The target was Doc (Death on curing), the toxin of a bacterial toxin-antitoxin pair. The binder was a nanobody, numbered sequentially along its chain rather than by an antibody scheme. All structures and effects below were computed, not measured.

Target sequence: MKVVWFAYVMLDLKLVKDCIAQDNSKAVQQMVESIKKSVFLLSQQPSSGRLGRVPNTRELIAHKTPFILPYRVRDNQIEILRVLHTSRQRPKDIL

Starting binder: QVQLVETGGGLVQAGGSLRLSCAASGNISSIGGMGWFRQAPGKQRELVAAIFSADLTFYADSVKGRFTISRDNTKGSVYLQMNSLKPEDTAVYYCAALDRRSSSEDVDYWGRGTQVTVSS

Predicted structure:
Amino acid sequence: MKVVWFAYVMLDLKLVKDCIAQDNSKAVQQMVESIKKSVFLLSQQPSSGRLGRVPNTRELIAHKTPFILPYRVRDNQIEILRVLHTSRQRPKDIL
Amino acid sequence: QVQLVETGGGLVQAGGSLRLSCAASGNISSIGGMGWFRQAPGKQRELVAAIFSADLTFYADSVKGRFTISRDNTKGSVYLQMNSLKPEDTAVYYCAALDRRSSSEDVDYWGRGTQVTVSS
Repeated sequence: MKVVWFAYVMLDLKLVKDCIAQDNSKAVQQMVESIKKSVFLLSQQPSSGRLGRVPNTRELIAHKTPFILPYRVRDNQIEILRVLHTSRQRPKDIL
Repeated sequence: QVQLVETGGGLVQAGGSLRLSCAASGNISSIGGMGWFRQAPGKQRELVAAIFSADLTFYADSVKGRFTISRDNTKGSVYLQMNSLKPEDTAVYYCAALDRRSSSEDVDYWGRGTQVTVSS
């Protein structure tokens, strides 16, 4: 199933960079690739994420990372809405 | 205080290549990250590629290995080299930028977009 990344994800990725490793870009890039691997596996089983806080959304727990990705399946596509660190308060509105 | 202008769009046959350019003007020293989005008619605007530093890039899986994002920090420009183009790549492509100091919950700057059309 095709994966689409929402505009907000660009902002979330900048925050990942700023939080994890200002001087360790290799570690940040490896973290981003781990997130993308989890999303690829999700694309093979789109209903595998847990139910999200927002109706009609699910959450992917990115394996071996501190990140959770709210997503939804719409128009035969997986829409990745956010990339959120588990230590942060989750927003009420992700749409 | 940053304006983004995209160029390099057009019509190309499947398998062909295009290079998109995005020129930034204004307070370009404030730009922390840049990227490319695309939107096909009736579809959501989607992230294609982003660059935060020379060593930190992101690509959507649908374009990885075919598209390359690069940045000229001295000119405040970002580029998207698009190879092995497919009809599915047909969209308006938008340049986007994040202000380094902004705490905004959205992309800080958008360009007006450039049409890319890939014929089969």

The site centred on the target's helical stretch from A7 to K17, where hydrophobic M10, L11 and L13 lay beside positively charged K14 and K17. It extended to strand residues V4 and W5 and to a helical face carrying V28, Q29 and K36. The nanobody met it with CDR2, CDR3 and part of its framework.

## Step 1: G33D and L56E

With G33D in CDR1 and L56E in CDR2, predicted affinity stayed level with the starting design, which was kept. Binder L56 had rested against target K17, V28 and Q29. Glutamate traded Q29 for S25 and formed a salt bridge with K17, while D33 only grazed the target. Elsewhere, binder S53 gained a hydrogen bond to K17 and binder E105 lost hold of target Y8, so gains and losses may have cancelled.

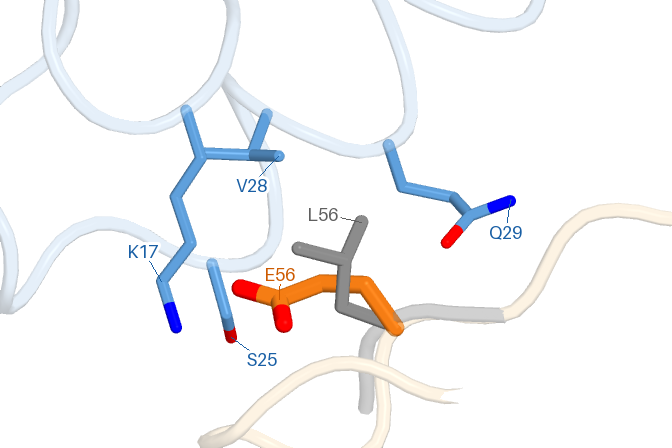
L56E with target K17, S25, V28 and Q29, showing the old side chain in gray, the new in orange and target residues in blue. Here and below, any dashes link polar atoms that lie close in one sampled model; the text goes by what most predictions agree on, which may be fewer bonds.

## Step 2: F58Y and L98I

By the model's reckoning, the F58Y/L98I variant was a far weaker binder than the best design so far, with no reliable placement on the target. In CDR2, F58 had lain against target W5, L13 and K36; in CDR3, L98 had covered target M10, L11 and K14. Either an added hydroxyl or a shifted branch point could have upset these largely nonpolar fits.

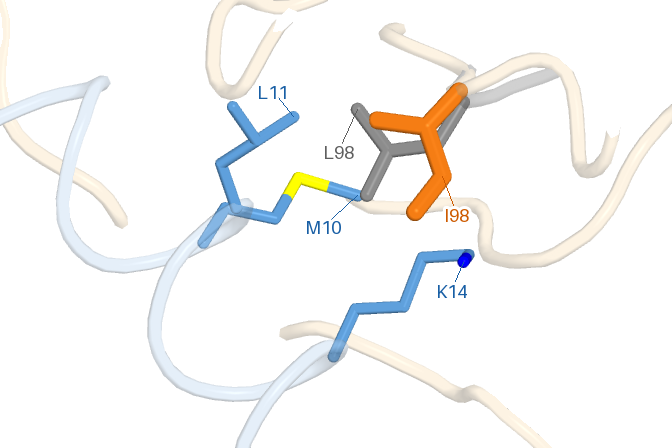
L98I, overlaid on the earlier design's pose, with target M10, L11 and K14.

## Step 3: E105G

Checked E105G in silico; it looked like a wash and was not kept. This CDR3 glutamate had packed against target Y8 and hydrogen-bonded to it through both side chain and backbone. Glycine only skimmed Y8 and L11, but binder S102 gained a backbone hydrogen bond to target K14, possibly in compensation.

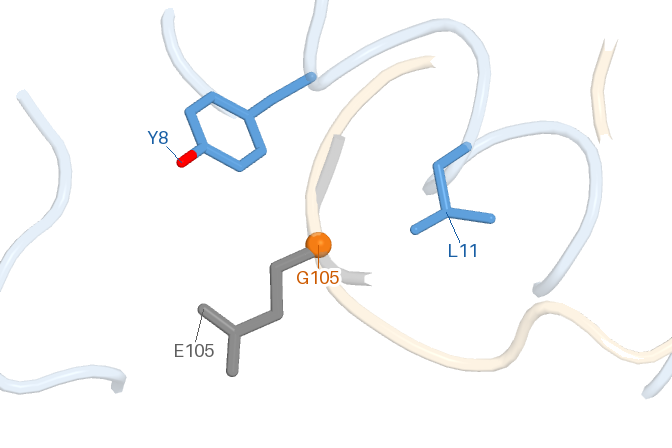
E105G with target Y8 and L11.

## Step 4: F52Y and S104L

Predicted affinity fell sharply after F52Y and S104L, and the binding mode became uncertain. Binder F52 in CDR2 had spanned target M10, L13, K14 and K17, whereas S104 in CDR3 only brushed target L11. A hydroxyl on so enclosed a ring was a plausible cost, though the leucine could also have been responsible.

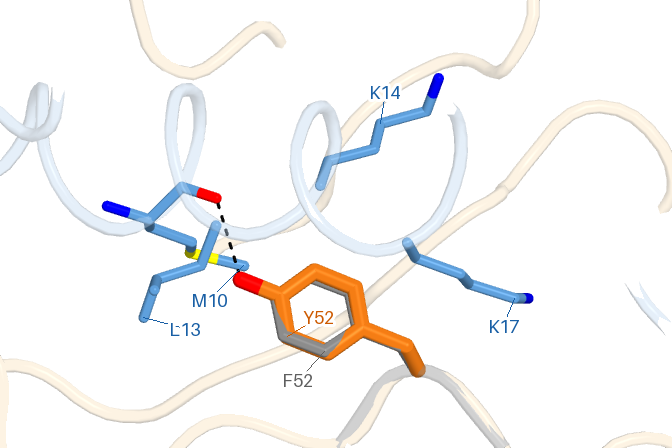
F52Y with target M10, L13, K14 and K17.

## Step 5: D55G and E105F

The model rated D55G with E105F far weaker than the best design so far and could not settle on a pose. Binder D55 had sat at the CDR2 rim, just reaching target S25 and Q29. Phenylalanine at 105 replaced a side chain that hydrogen-bonded to target Y8 with a bulky ring that could not.

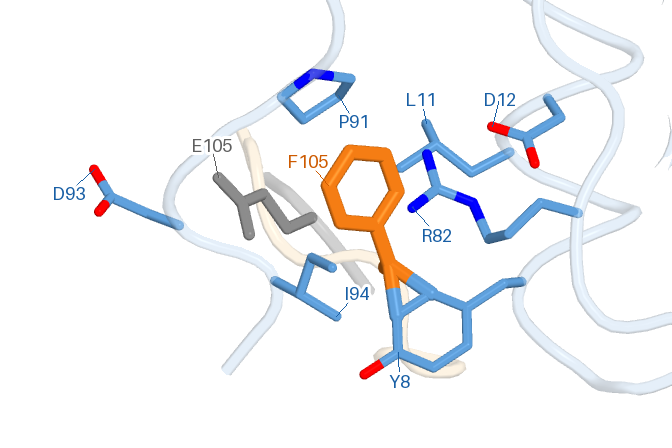
E105F with target residues including Y8, L11, D12 and R82.

## Step 6: D55G

Checked D55G alone in silico; it made no real difference and was set aside. Glycine had no lasting target contact, and binder E105 lost its side-chain hydrogen bond to target Y8. The aspartate seemed dispensable, which pointed to E105F, alone or in combination, as the trouble in step 5.

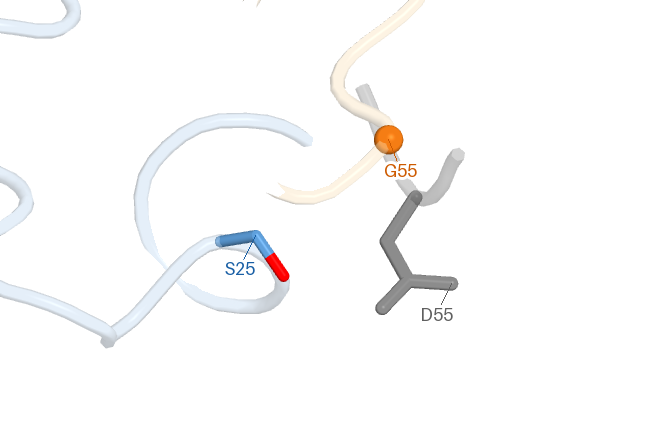
D55G with target S25.

## Step 7: F52L and F58D

Modelled affinity dropped steeply with F52L and F58D, leaving no trustworthy pose. Both CDR2 rings around target L13 were gone. Aspartate might in principle pair with target K36, but it probably made a poor neighbour for target W5 and L13.

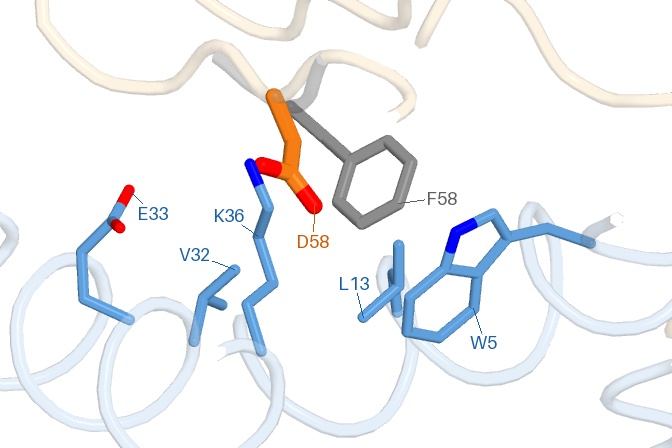
F58D, overlaid on the earlier design's pose, with target W5, L13, V32, E33 and K36.

## Step 8: F52L and F58M

By the model's reckoning, F52L with F58M also bound far more weakly than the best design so far, again without a dependable pose. Both replacements were hydrophobic, which suggested that greasiness alone could not stand in for the two flat rings over target W5, M10 and L13.

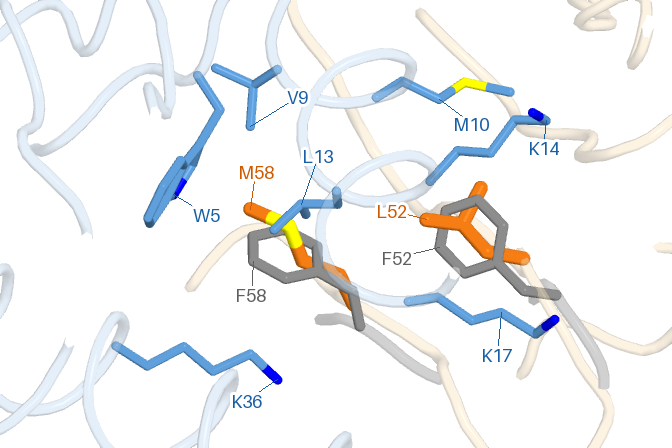
F58M and F52L with target residues including W5, M10, L13 and K36.

## Step 9: F58M

Checked F58M alone in silico; it looked like a major downgrade, with no convincing pose. This isolated binder position 58. Flexible methionine presumably could not reproduce the rigid face that phenylalanine offered target W5, L13 and K36. It was enough to account for step 8, leaving the effect of F52L unknown.

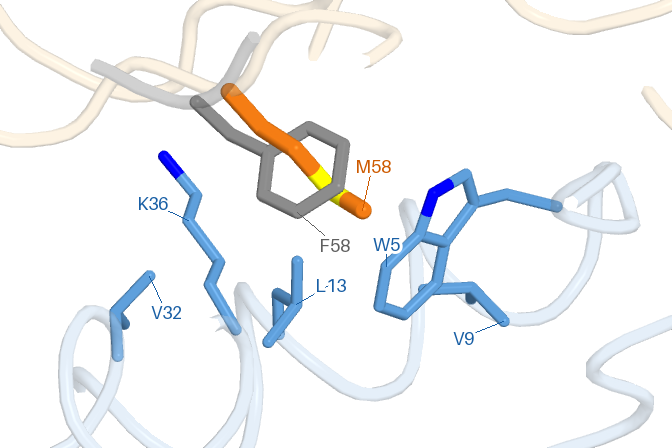
F58M with target W5, V9, L13, V32 and K36.

## Step 10: L56Y and F58L

Predicted affinity was much lower after L56Y and F58L, and the pose was unreliable. Tyrosine added bulk where binder L56 had met target K17, V28 and Q29, while leucine removed the ring beside target W5. Given step 9, the missing ring was the likelier cause.

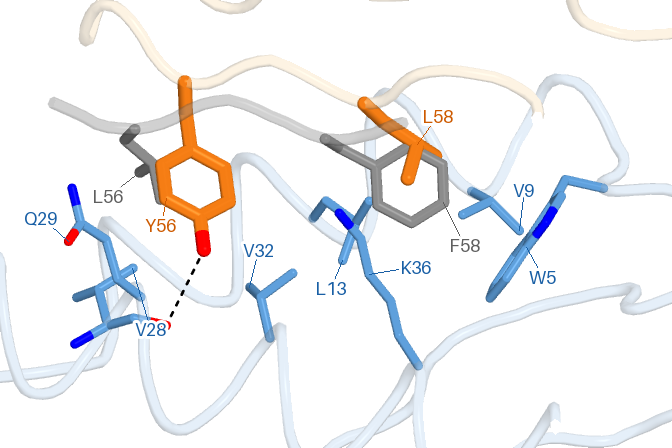
L56Y and F58L with target residues including W5, L13, V28 and Q29.

## Step 11: G33N and F52M

The model judged the G33N/F52M variant a far weaker binder and could not place it with confidence. Binder G33 had only grazed target M10, and a similarly sized aspartate had been accommodated there in step 1. Suspicion therefore fell on losing the F52 ring from target M10 and L13, although it was not isolated.

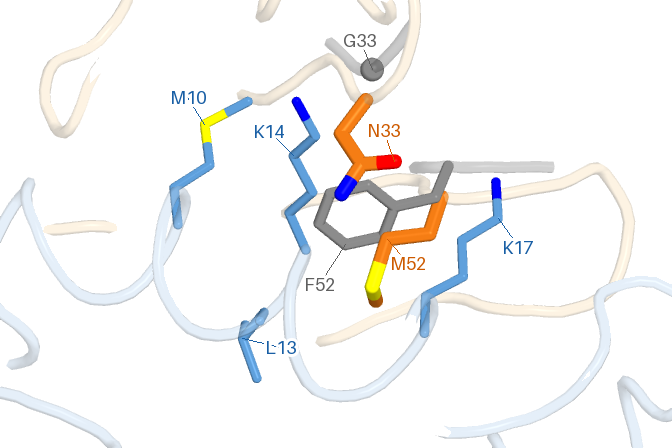
F52M and G33N with target M10, L13, K14 and K17.

## Step 12: D99L

Checked D99L in silico; it looked like an upgrade and became the best design so far. Both aspartate and leucine at this CDR3 position made only glancing contact with target K14, and binder E105 lost its hydrogen bonds to target Y8. The contacts did not explain the gain.

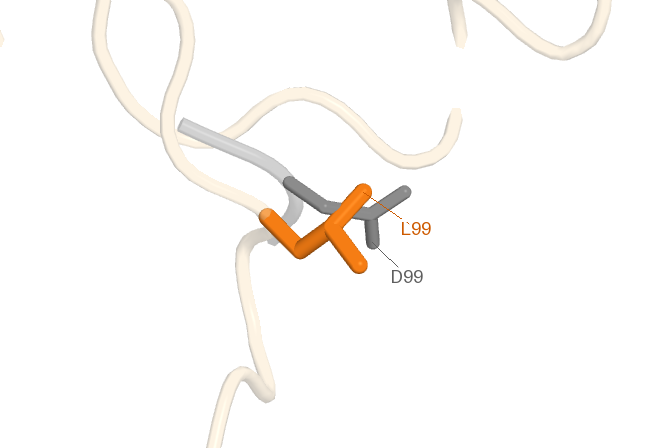
D99L, with no target residue close enough to be drawn.

## Step 13: L98Y and D106L

Against the D99L design, predicted affinity fell heavily with L98Y and D106L, and no credible pose remained. Tyrosine may have been too large for the space binder L98 filled against target M10, L11 and K14. Binder D106 had only skimmed target Y8 and L11, but its replacement could have contributed.

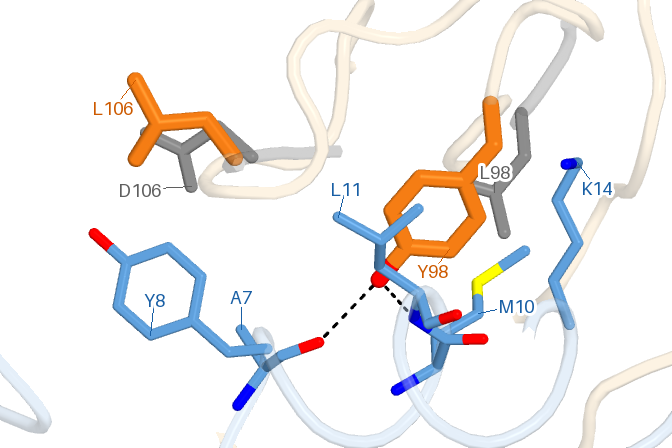
L98Y and D106L with target A7, Y8, M10, L11 and K14.

## Step 14: E105G and D106G

By the model's reckoning, E105G with D106G gave a stronger binder than the best design so far, and both were carried forward. Both acids had been only loosely touching target Y8 and L11, and the glycines added no packing. However, binder S104 gained a backbone hydrogen bond to Y8, so a more flexible loop may have brought its main chain closer. E105G had been neutral in step 3, but on a different background, so the credit could not be divided.

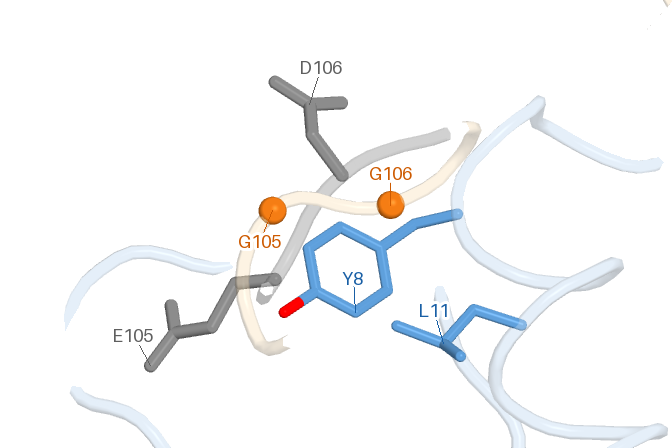
D106G and E105G with target Y8 and L11.

## Step 15: A50W and G106A

Checked A50W with G106A in silico; it looked like a severe downgrade, with the pose in doubt. Binder A50 in CDR2 had sat directly against target M10, probably leaving no room for tryptophan. Alanine at 106, near target Y8 and L11, might also have restricted the loop.

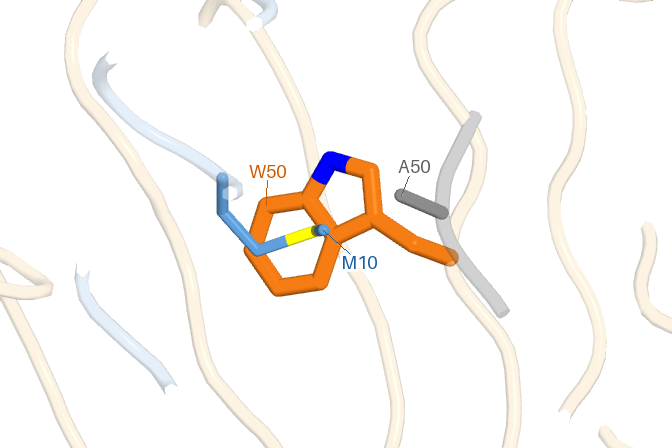
A50W with target M10.

## Step 16: A54G and R101S

Predicted affinity rose with A54G and R101S, and both joined the best design so far. Binder position 54 had no steady target contact before or after, and serine gave up R101's slight contact with target K14. Their neighbours gained hydrogen bonds: binder S53 to target K17, and the S102 backbone to K14. The backbone bond to target Y8 moved from binder S104 to G105. Removing a positive charge near K14 or loosening CDR2 could each have helped.

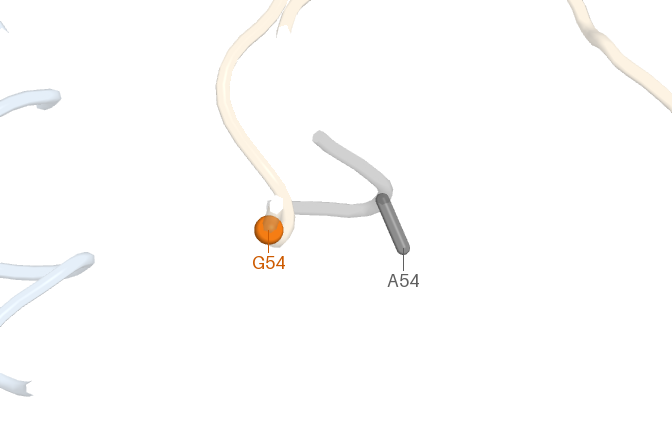
A54G, with the old binder overlaid on the new pose and no target residue close enough to be drawn.

## Step 17: D55Y and S103A

The model found D55Y with S103A about as good a binder as the best design so far, so neither was kept. Binder D55 had just reached target Q29, whereas tyrosine lay against target K17, S25 and V28. Alanine at 103 grazed target L11 and L15 as serine had. Extra contact at the rim brought no evident benefit.

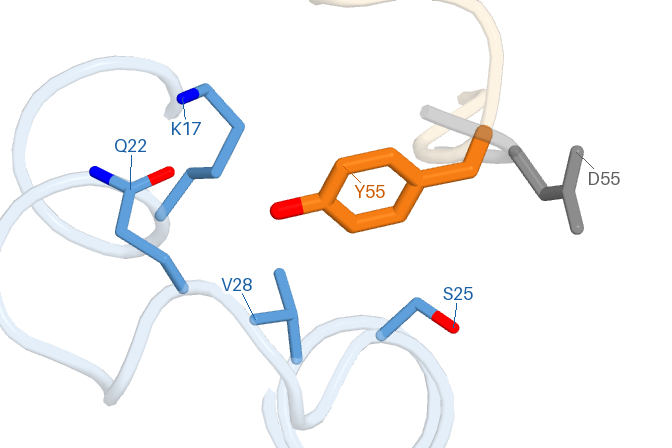
D55Y with target K17, Q22, S25 and V28.

## Step 18: L98V and G105F

Checked L98V with G105F in silico; it looked like a downgrade and was dropped. The shorter valine kept target M10 and K14 but lost L11, and phenylalanine lost glycine's backbone hydrogen bond to target Y8. Binder A50 also slipped off M10, and S102 lost its bond to K14. Either mutation could have loosened the fit.

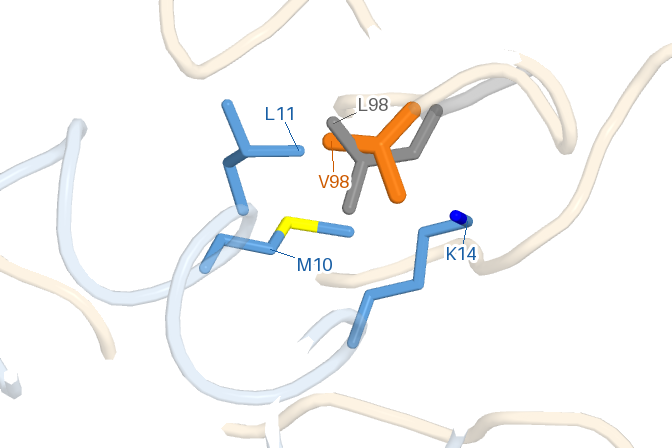
L98V with target M10, L11 and K14.

## The final design

The best design overall came from step 16 and carried A54G, D99L, R101S, E105G and D106G. It was predicted to bind far better than the start, with a confidently modelled interface.

Final binder: QVQLVETGGGLVQAGGSLRLSCAASGNISSIGGMGWFRQAPGKQRELVAAIFSGDLTFYADSVKGRFTISRDNTKGSVYLQMNSLKPEDTAVYYCAALLRSSSSGGVDYWGRGTQVTVSS

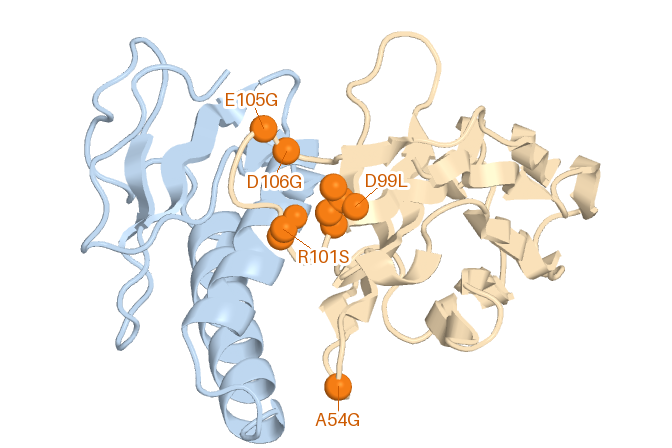
The whole final complex, with the target in pale blue, the binder in pale orange and side chains that differ from the start as orange spheres.

## What the target wants

The predictions favored a closely fitted hydrophobic core: binder F58 against target W5 and L13, F52 across target M10, L13, K14 and K17, L98 on target M10 and L11, and a small A50 against M10. Only F58 was tested alone, but every variant altering one of these four fared worse.

The binder's framework supported that core, though it was never varied. F37 and W110 covered target A7, L47 formed a backbone hydrogen bond with target W5, and E46 and D61 made salt bridges with target K2 and K36.

Around the core, the predictions favored uncharged, mostly small residues at the mutated loop positions: glycines at binder 54, 105 and 106, serine at 101 and leucine at 99. These accompanied CDR3 backbone hydrogen bonds to target Y8 and K14, and a bond from binder S53 to target K17. Rim positions 55 and 56 accepted some change without gain. The changes to avoid were replacing either core phenylalanine, reshaping L98, and adding bulk at binder 50 or 105.